# What Makes a Better Binder for a bAvd-like Domain-Containing Protein

The target is a bAvd-like domain-containing protein from Chloroflexota; the sequence shown may be one domain of it.

Target sequence: MNESPVFTRTYDLLLWLIPQVQGFPRAYRFSLSERIQNIALDFQDQLIAAGKSRASQRQTHLRQADVRLEQLRLWMRFARDQKLISVPQYEHFARMVTETGNCLGGWIKDEMGSK

Starting binder sequence: SNLSPEEEEAEVKAFDEADKAFVKKRDELFAAFKKEKGKDSPEEIVDEMLESPKFKKMMKAYAEVMGLGPEQQAKIAKIVRMLILEAEAEKASQ

Every structure and every effect described here was computed by a structural model, so each is a likely but unverified prediction, not a measurement.

## Step 1: phenylalanine in place of Leu68, glutamine in place of Glu86

Two substitutions were made together in the binder. Leu68, in the loop before helix 4, made only slight contact with the target's Ala27. Glu86, on helix 4, formed a salt bridge with the target's Arg35, lay against Gln71 and Trp75, and hydrogen-bonded to Trp75.

Flag on this pair: possible affinity loss, and a large one. The starting design remained the best design so far. The model could no longer place the binder with confidence, so there were no new contacts to read. Glutamine has no charge to offer Arg35, which may have mattered, but the pair does not show which substitution did the harm.

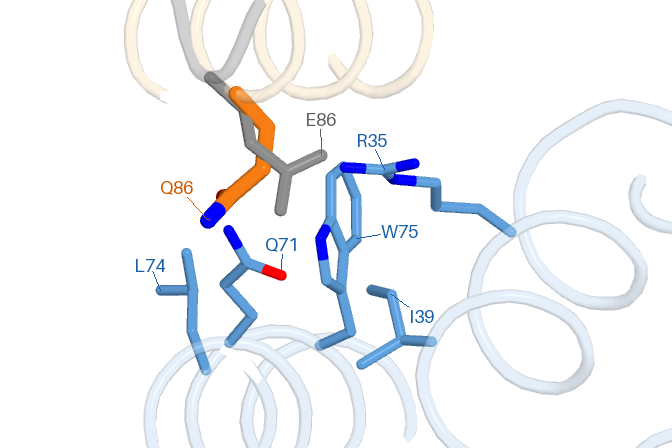
Glutamine in place of the binder's Glu86, with the old side chain in gray, the new one in orange, and the target's Arg35, Ile39, Gln71, Leu74 and Trp75 in blue. The close-ups each come from a single predicted structure, whose polar contacts are dashed; the text follows the consensus of the predictions, so the two can differ.

## Step 2: glutamine in place of Glu90

Glu90 sits one helical turn beyond Glu86. It formed salt bridges with the target's Arg35 and Arg68 and a hydrogen bond to Gln71.

Carrying Gln90, the binder was probably a weaker binder than the best design so far, which stayed unchanged. Gln90 kept only faint contact with Arg35, Arg68 and Gln71, and Glu86 no longer rested against Gln71. Glutamine is nearly the same size as glutamate but neutral, so the likely cause was the lost negative charge facing two arginines.

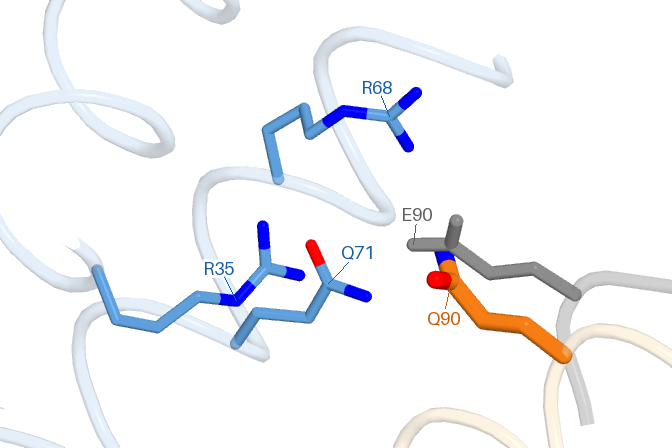
Glutamine in place of the binder's Glu90, near the target's Arg35, Arg68 and Gln71.

## Step 3: aspartate in place of Lys75, phenylalanine in place of Leu83

Both positions are on helix 4. Lys75 lay along the target's Tyr28 and Gln82 and hydrogen-bonded to the backbone of Gln82. Leu83 nestled against Arg35 and Trp75.

With Asp75 and Phe83 present, the binder's hold on the target was predicted to loosen greatly, and neither substitution was kept. No trustworthy placement came out of the model. Aspartate is shorter than lysine and carries the opposite charge, so it probably could not do the same job, though Phe83 may have contributed as well.

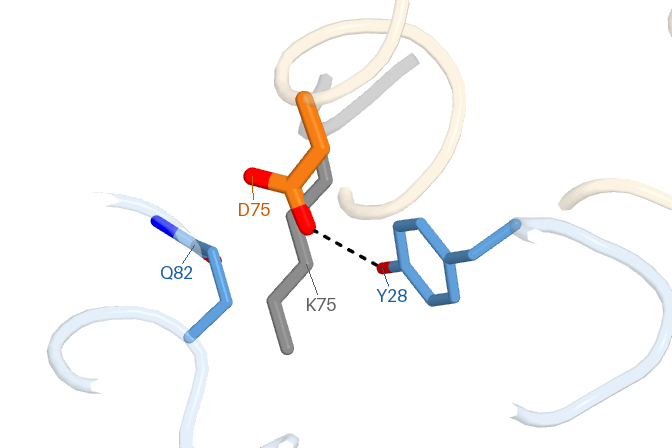
Aspartate in place of the binder's Lys75, near the target's Tyr28 and Gln82.

## Step 4: glutamate in place of Val12

Val12, on helix 1, had no steady contact with the target.

Flag on Glu12: possible affinity gain. The substitution was carried forward, and the design with Glu12 became the best design so far. The new side chain formed a salt bridge with the target's Arg26, while Glu86 lost its packing against Gln71. The gain probably came from placing a negative charge within reach of a positive one, where valine had offered nothing.

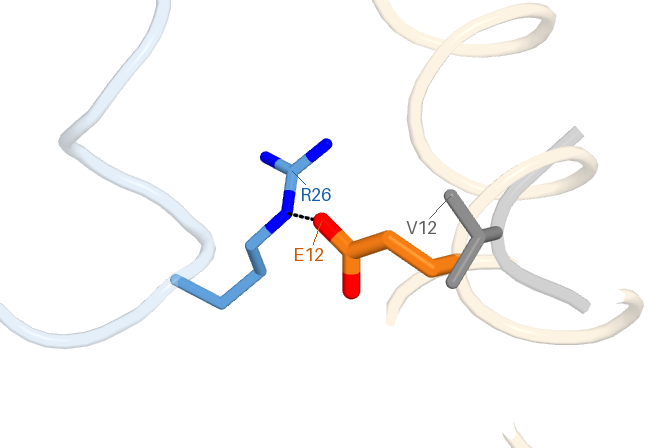
Glutamate in place of the binder's Val12, near the target's Arg26.

## Step 5: arginine in place of Phe15, tyrosine in place of Ile79

Phe15, on helix 1, rested against the target's Arg26. Ile79, on helix 4, was in contact with Tyr28, Leu32, Trp75 and Phe78.

Carrying both substitutions, the binder was probably a far weaker binder than the best design so far, which was left as it was. The predicted placement became unreliable. Arg15 would bring a positive charge towards the target's own Arg26, and Tyr79 would be bulkier than isoleucine; either could have been at fault, and the pair does not separate them.

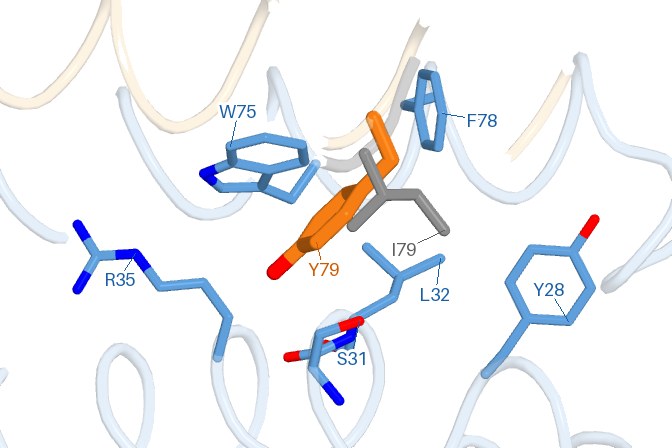
Tyrosine in place of the binder's Ile79, near the target's Tyr28, Ser31, Leu32, Arg35, Trp75 and Phe78.

## Step 6: aspartate in place of Glu86

This step returned to Glu86, this time alone. In the best design so far it formed a salt bridge with the target's Arg35, hydrogen-bonded to Gln71 and Trp75, and packed against Trp75.

With Asp86 present, the binder's hold on the target was predicted to loosen greatly, so Glu86 stayed. Asp86 kept the salt bridge and the contact with Trp75 but lost both hydrogen bonds. Aspartate has the same charge on a shorter side chain, which suggests that length matters here as well as charge.

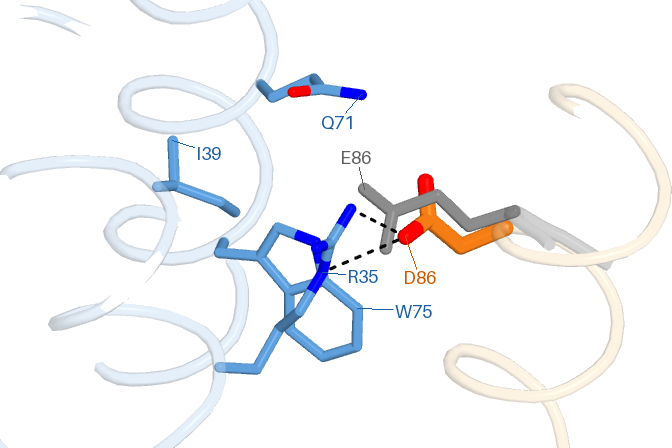
Aspartate in place of the binder's Glu86, near the target's Arg35, Ile39, Gln71 and Trp75.

## Step 7: threonine in place of Asp19

Asp19, on helix 1, formed a salt bridge with the target's Arg26 and touched Phe30.

Flag on Thr19: possible affinity loss, again a large one. Asp19 was retained. Thr19 still touched Phe30, but its salt bridge was gone, and so was the one between the binder's Asp16 and Arg26. Val23 came away from Phe30 and Ile79 from Trp75, while Leu83 gained contact with Ser31. Losing the negative charge beside Arg26 is the likeliest reason.

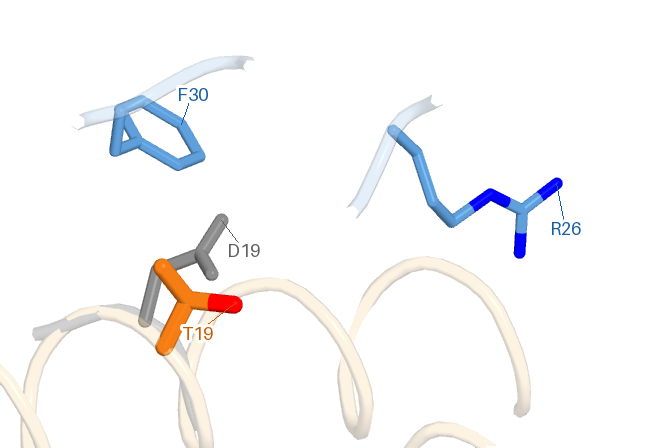
Threonine in place of the binder's Asp19, near the target's Arg26 and Phe30.

## Step 8: isoleucine in place of Lys20, isoleucine in place of Val23

Both residues are on helix 1. Lys20 only grazed the target's Phe30, while Val23 packed against it.

Carrying the two isoleucines, the binder was probably a weaker binder than the best design so far, and neither was kept. Ile20 made no steady contact, and Ile23 had only a light one with Phe30. Glu12 gained a salt bridge with the target's Arg29, which evidently did not compensate. The weakened contact with Phe30 is a plausible cause, but the two substitutions were not tested apart.

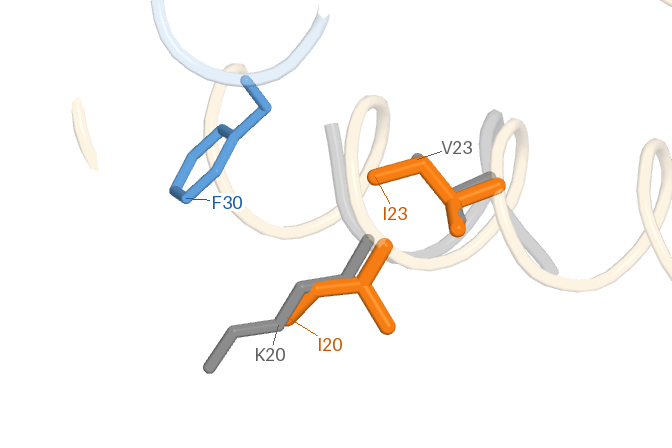
Isoleucine in place of the binder's Val23 and of its Lys20, near the target's Phe30.

## Step 9: alanine in place of Glu86

Glu86 was still making its salt bridge with the target's Arg35, its hydrogen bonds to Gln71 and Trp75, and its contact with Trp75.

With Ala86 present, the binder's hold on the target was predicted to loosen greatly, and Glu86 stayed once more. The model found no dependable placement. Alanine has neither the charge nor the length to replace any of those interactions, which probably explains the result.

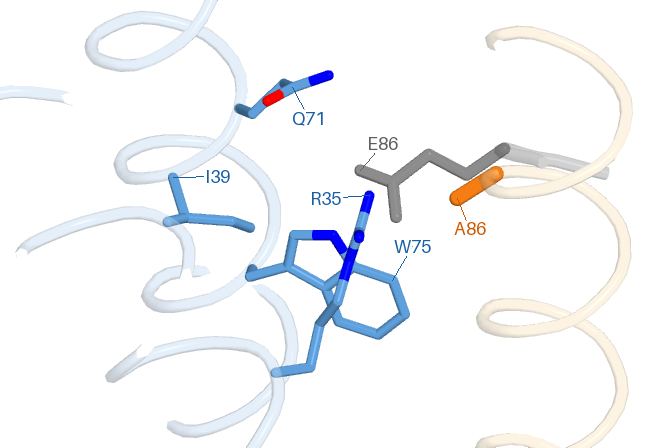
Alanine in place of the binder's Glu86, near the target's Arg35, Ile39, Gln71 and Trp75.

## Step 10: tyrosine in place of Lys75, alanine in place of Met82

Lys75 still lay along the target's Tyr28 and Gln82 and hydrogen-bonded to the backbone of Gln82. Met82, also on helix 4, filled a greasy patch formed by Leu74, Trp75 and Phe78.

Flag on this pair: possible affinity loss, and a large one. The best design so far did not change. Confidence in the binder's placement was lost. Tyr75 lacks lysine's positive charge and Ala82 gives up most of methionine's bulk, so either could have contributed.

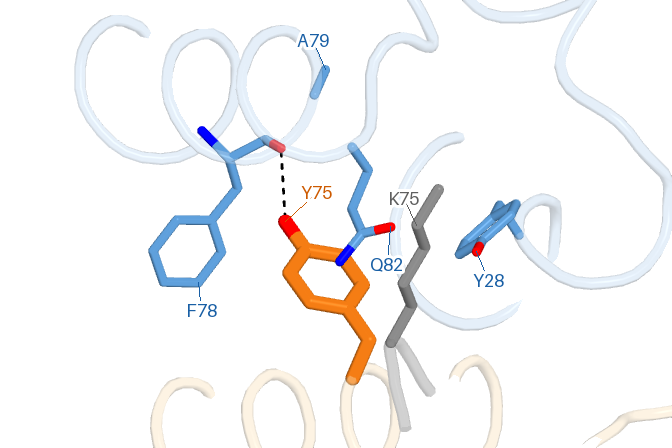
Tyrosine in place of the binder's Lys75, near the target's Tyr28, Phe78, Ala79 and Gln82.

## Step 11: aspartate in place of Glu12, isoleucine in place of Asp19

Glu12 formed a salt bridge with the target's Arg26. Asp19 did the same and also touched Phe30.

Carrying both substitutions, the binder was probably a far weaker binder than the best design so far, which kept Glu12 and Asp19. Its placement could not be trusted. Ile19, like Thr19 earlier, has no charge for Arg26, a likely part of the problem; the effect of the shorter Asp12 remains unknown.

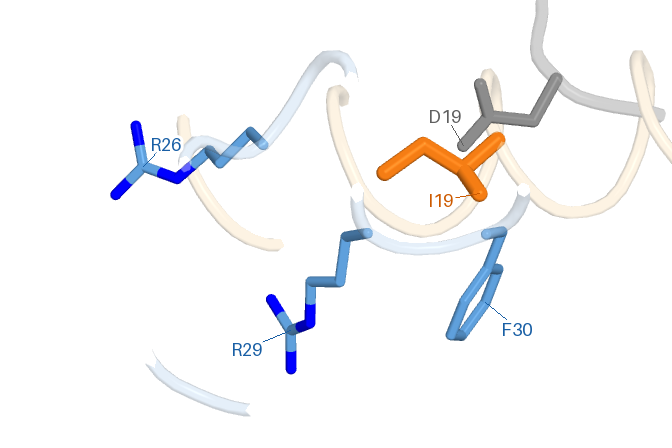
Isoleucine in place of the binder's Asp19, near the target's Arg26, Arg29 and Phe30.

## Step 12: alanine in place of Ile79

Ile79 was in contact with the target's Tyr28, Leu32, Trp75 and Phe78.

With Ala79 present, the binder's hold on the target was predicted to tighten, and the substitution was carried forward into a new best design so far. Ala79 itself touched only Ser31 and Phe78. Elsewhere, the binder's Arg26 hydrogen-bonded to the backbone of the target's Phe30, Tyr62 did likewise to that of Ala27, and Ile76 reached Ala27. The smaller side chain may have let the surrounding residues settle closer.

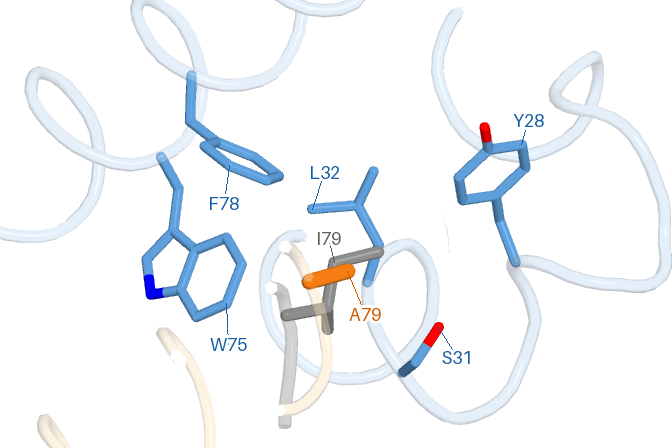
Alanine in place of the binder's Ile79, near the target's Tyr28, Ser31, Leu32, Trp75 and Phe78.

## Step 13: glutamine in place of Phe15, isoleucine in place of Leu68

Phe15 rested against the target's Arg26, and Leu68 against Ala27.

Flag on this pair: possible affinity gain. Both substitutions were carried forward, giving a new best design so far. Gln15 and Ile68 touched the same target residues as their predecessors, and Glu12 lost its salt bridge with Arg26. The contacts therefore do not explain the gain, nor can it be assigned to either substitution.

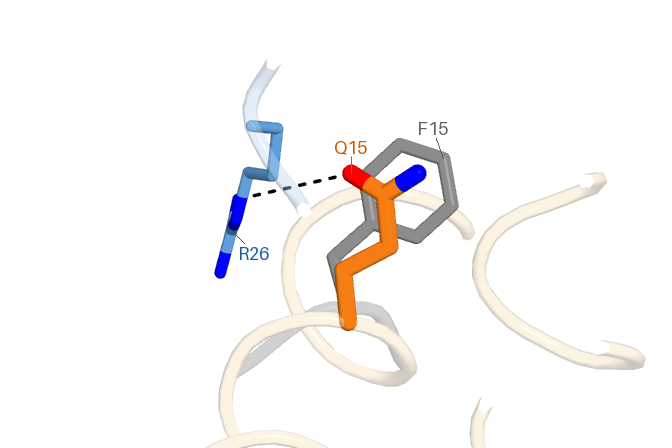
Glutamine in place of the binder's Phe15, near the target's Arg26.

## Step 14: alanine in place of Met66

Met66, on helix 3, packed against the target's Arg26 and Ala27.

Carrying Ala66, the binder was probably a weaker binder than the best design so far, so Met66 stayed. Ala66 had no steady contact with the target, and Tyr62 lost its hydrogen bond to the backbone of Ala27. Alanine was probably too short to fill the space methionine had occupied.

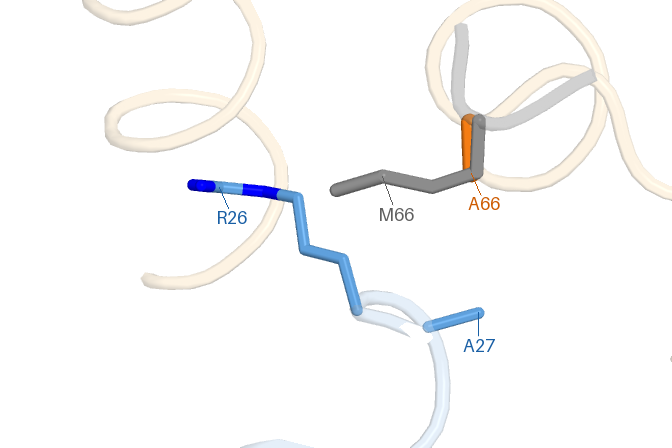
Alanine in place of the binder's Met66, near the target's Arg26 and Ala27.

## Step 15: leucine in place of Ile68, glutamate in place of Met82

Ile68 touched the target's Ala27, and Met82 sat against Leu74, Trp75 and Phe78.

With Leu68 and Glu82 present, the binder's hold on the target was predicted to loosen greatly, and both were dropped. No reliable placement emerged. Since earlier designs had been placed confidently with Leu68, the charged Glu82 facing a greasy patch is the likelier culprit, though it was not tested alone.

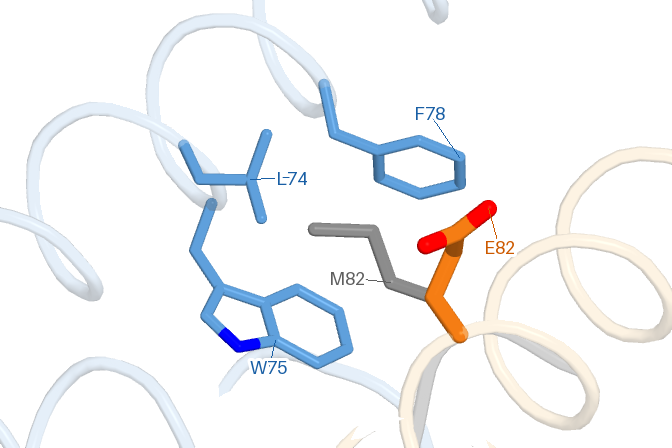
Glutamate in place of the binder's Met82, laid onto the earlier design's pose, near the target's Leu74, Trp75 and Phe78.

## Step 16: leucine in place of Val23

Val23 packed against the target's Phe30.

Flag on Leu23: possible affinity loss. Val23 was kept. Leu23 still packed against Phe30, but the binder's Arg26 lost its hydrogen bond to that residue's backbone, and Tyr62 lost its contact with Ala27. The larger side chain may have disturbed its neighbors.

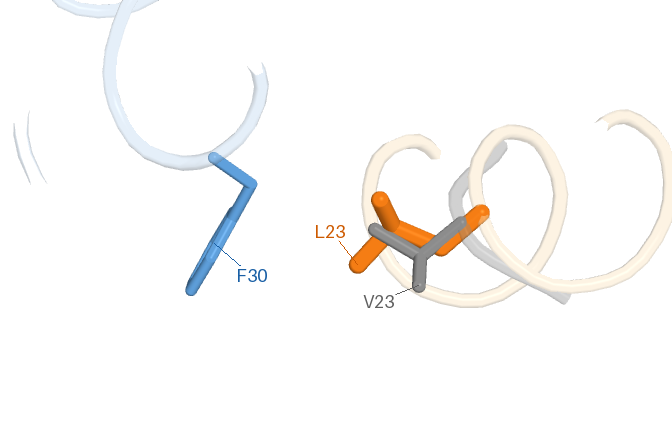
Leucine in place of the binder's Val23, near the target's Phe30.

## The overall best design

The best design overall was the one reached at step 13. It differs from the start by Glu12, Gln15, Ile68 and Ala79, and was predicted to be a far stronger binder than the starting design.

Final binder sequence: SNLSPEEEEAEEKAQDEADKAFVKKRDELFAAFKKEKGKDSPEEIVDEMLESPKFKKMMKAYAEVMGIGPEQQAKIAKAVRMLILEAEAEKASQ

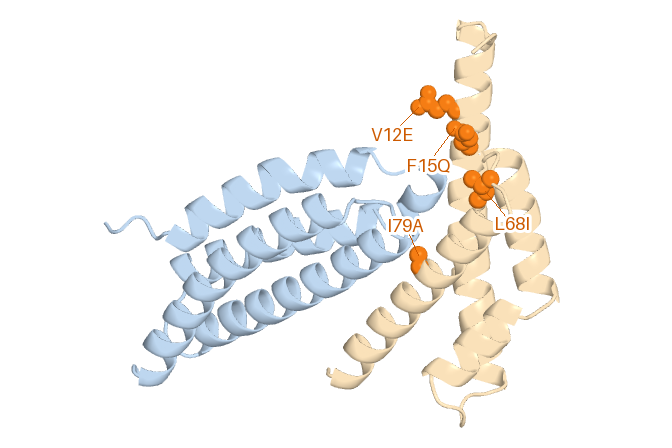
The whole final complex, with the target in pale blue, the binder in pale orange, and the side chains that differ from the start as orange spheres.

## What this target wants from a binder

The predictions favor negative charge opposite the target's arginines. Asp16 and Asp19 face Arg26, Glu86 faces Arg35, and Glu90 faces Arg35 and Arg68. Position 86 looks the most exacting: aspartate and alanine each failed badly alone, as did glutamine alongside a second substitution. Glu12 helped when introduced, but its salt bridge was absent from the final design, so its lasting role is unclear.

Between these charges, the predictions favor well-fitted greasy side chains. Met66 suits Arg26 and Ala27, and Val23 suits Phe30 better than leucine did. Met82 and Leu83 cover the surface around Trp75, and Lys75 serves Tyr28 and Gln82; their replacements all did badly, but only in pairs. Position 79 favors small alanine. Gln15 and Ile68 are favored together, with their separate shares unknown.

The things to avoid are neutralizing or shortening Glu86, removing the charge at 19 or 90, and trimming Met66. More tentatively, the predictions also warn against a charge at 82, arginine at 15 and bulk at 79. Filling more space or adding one more contact was no guarantee of a better prediction.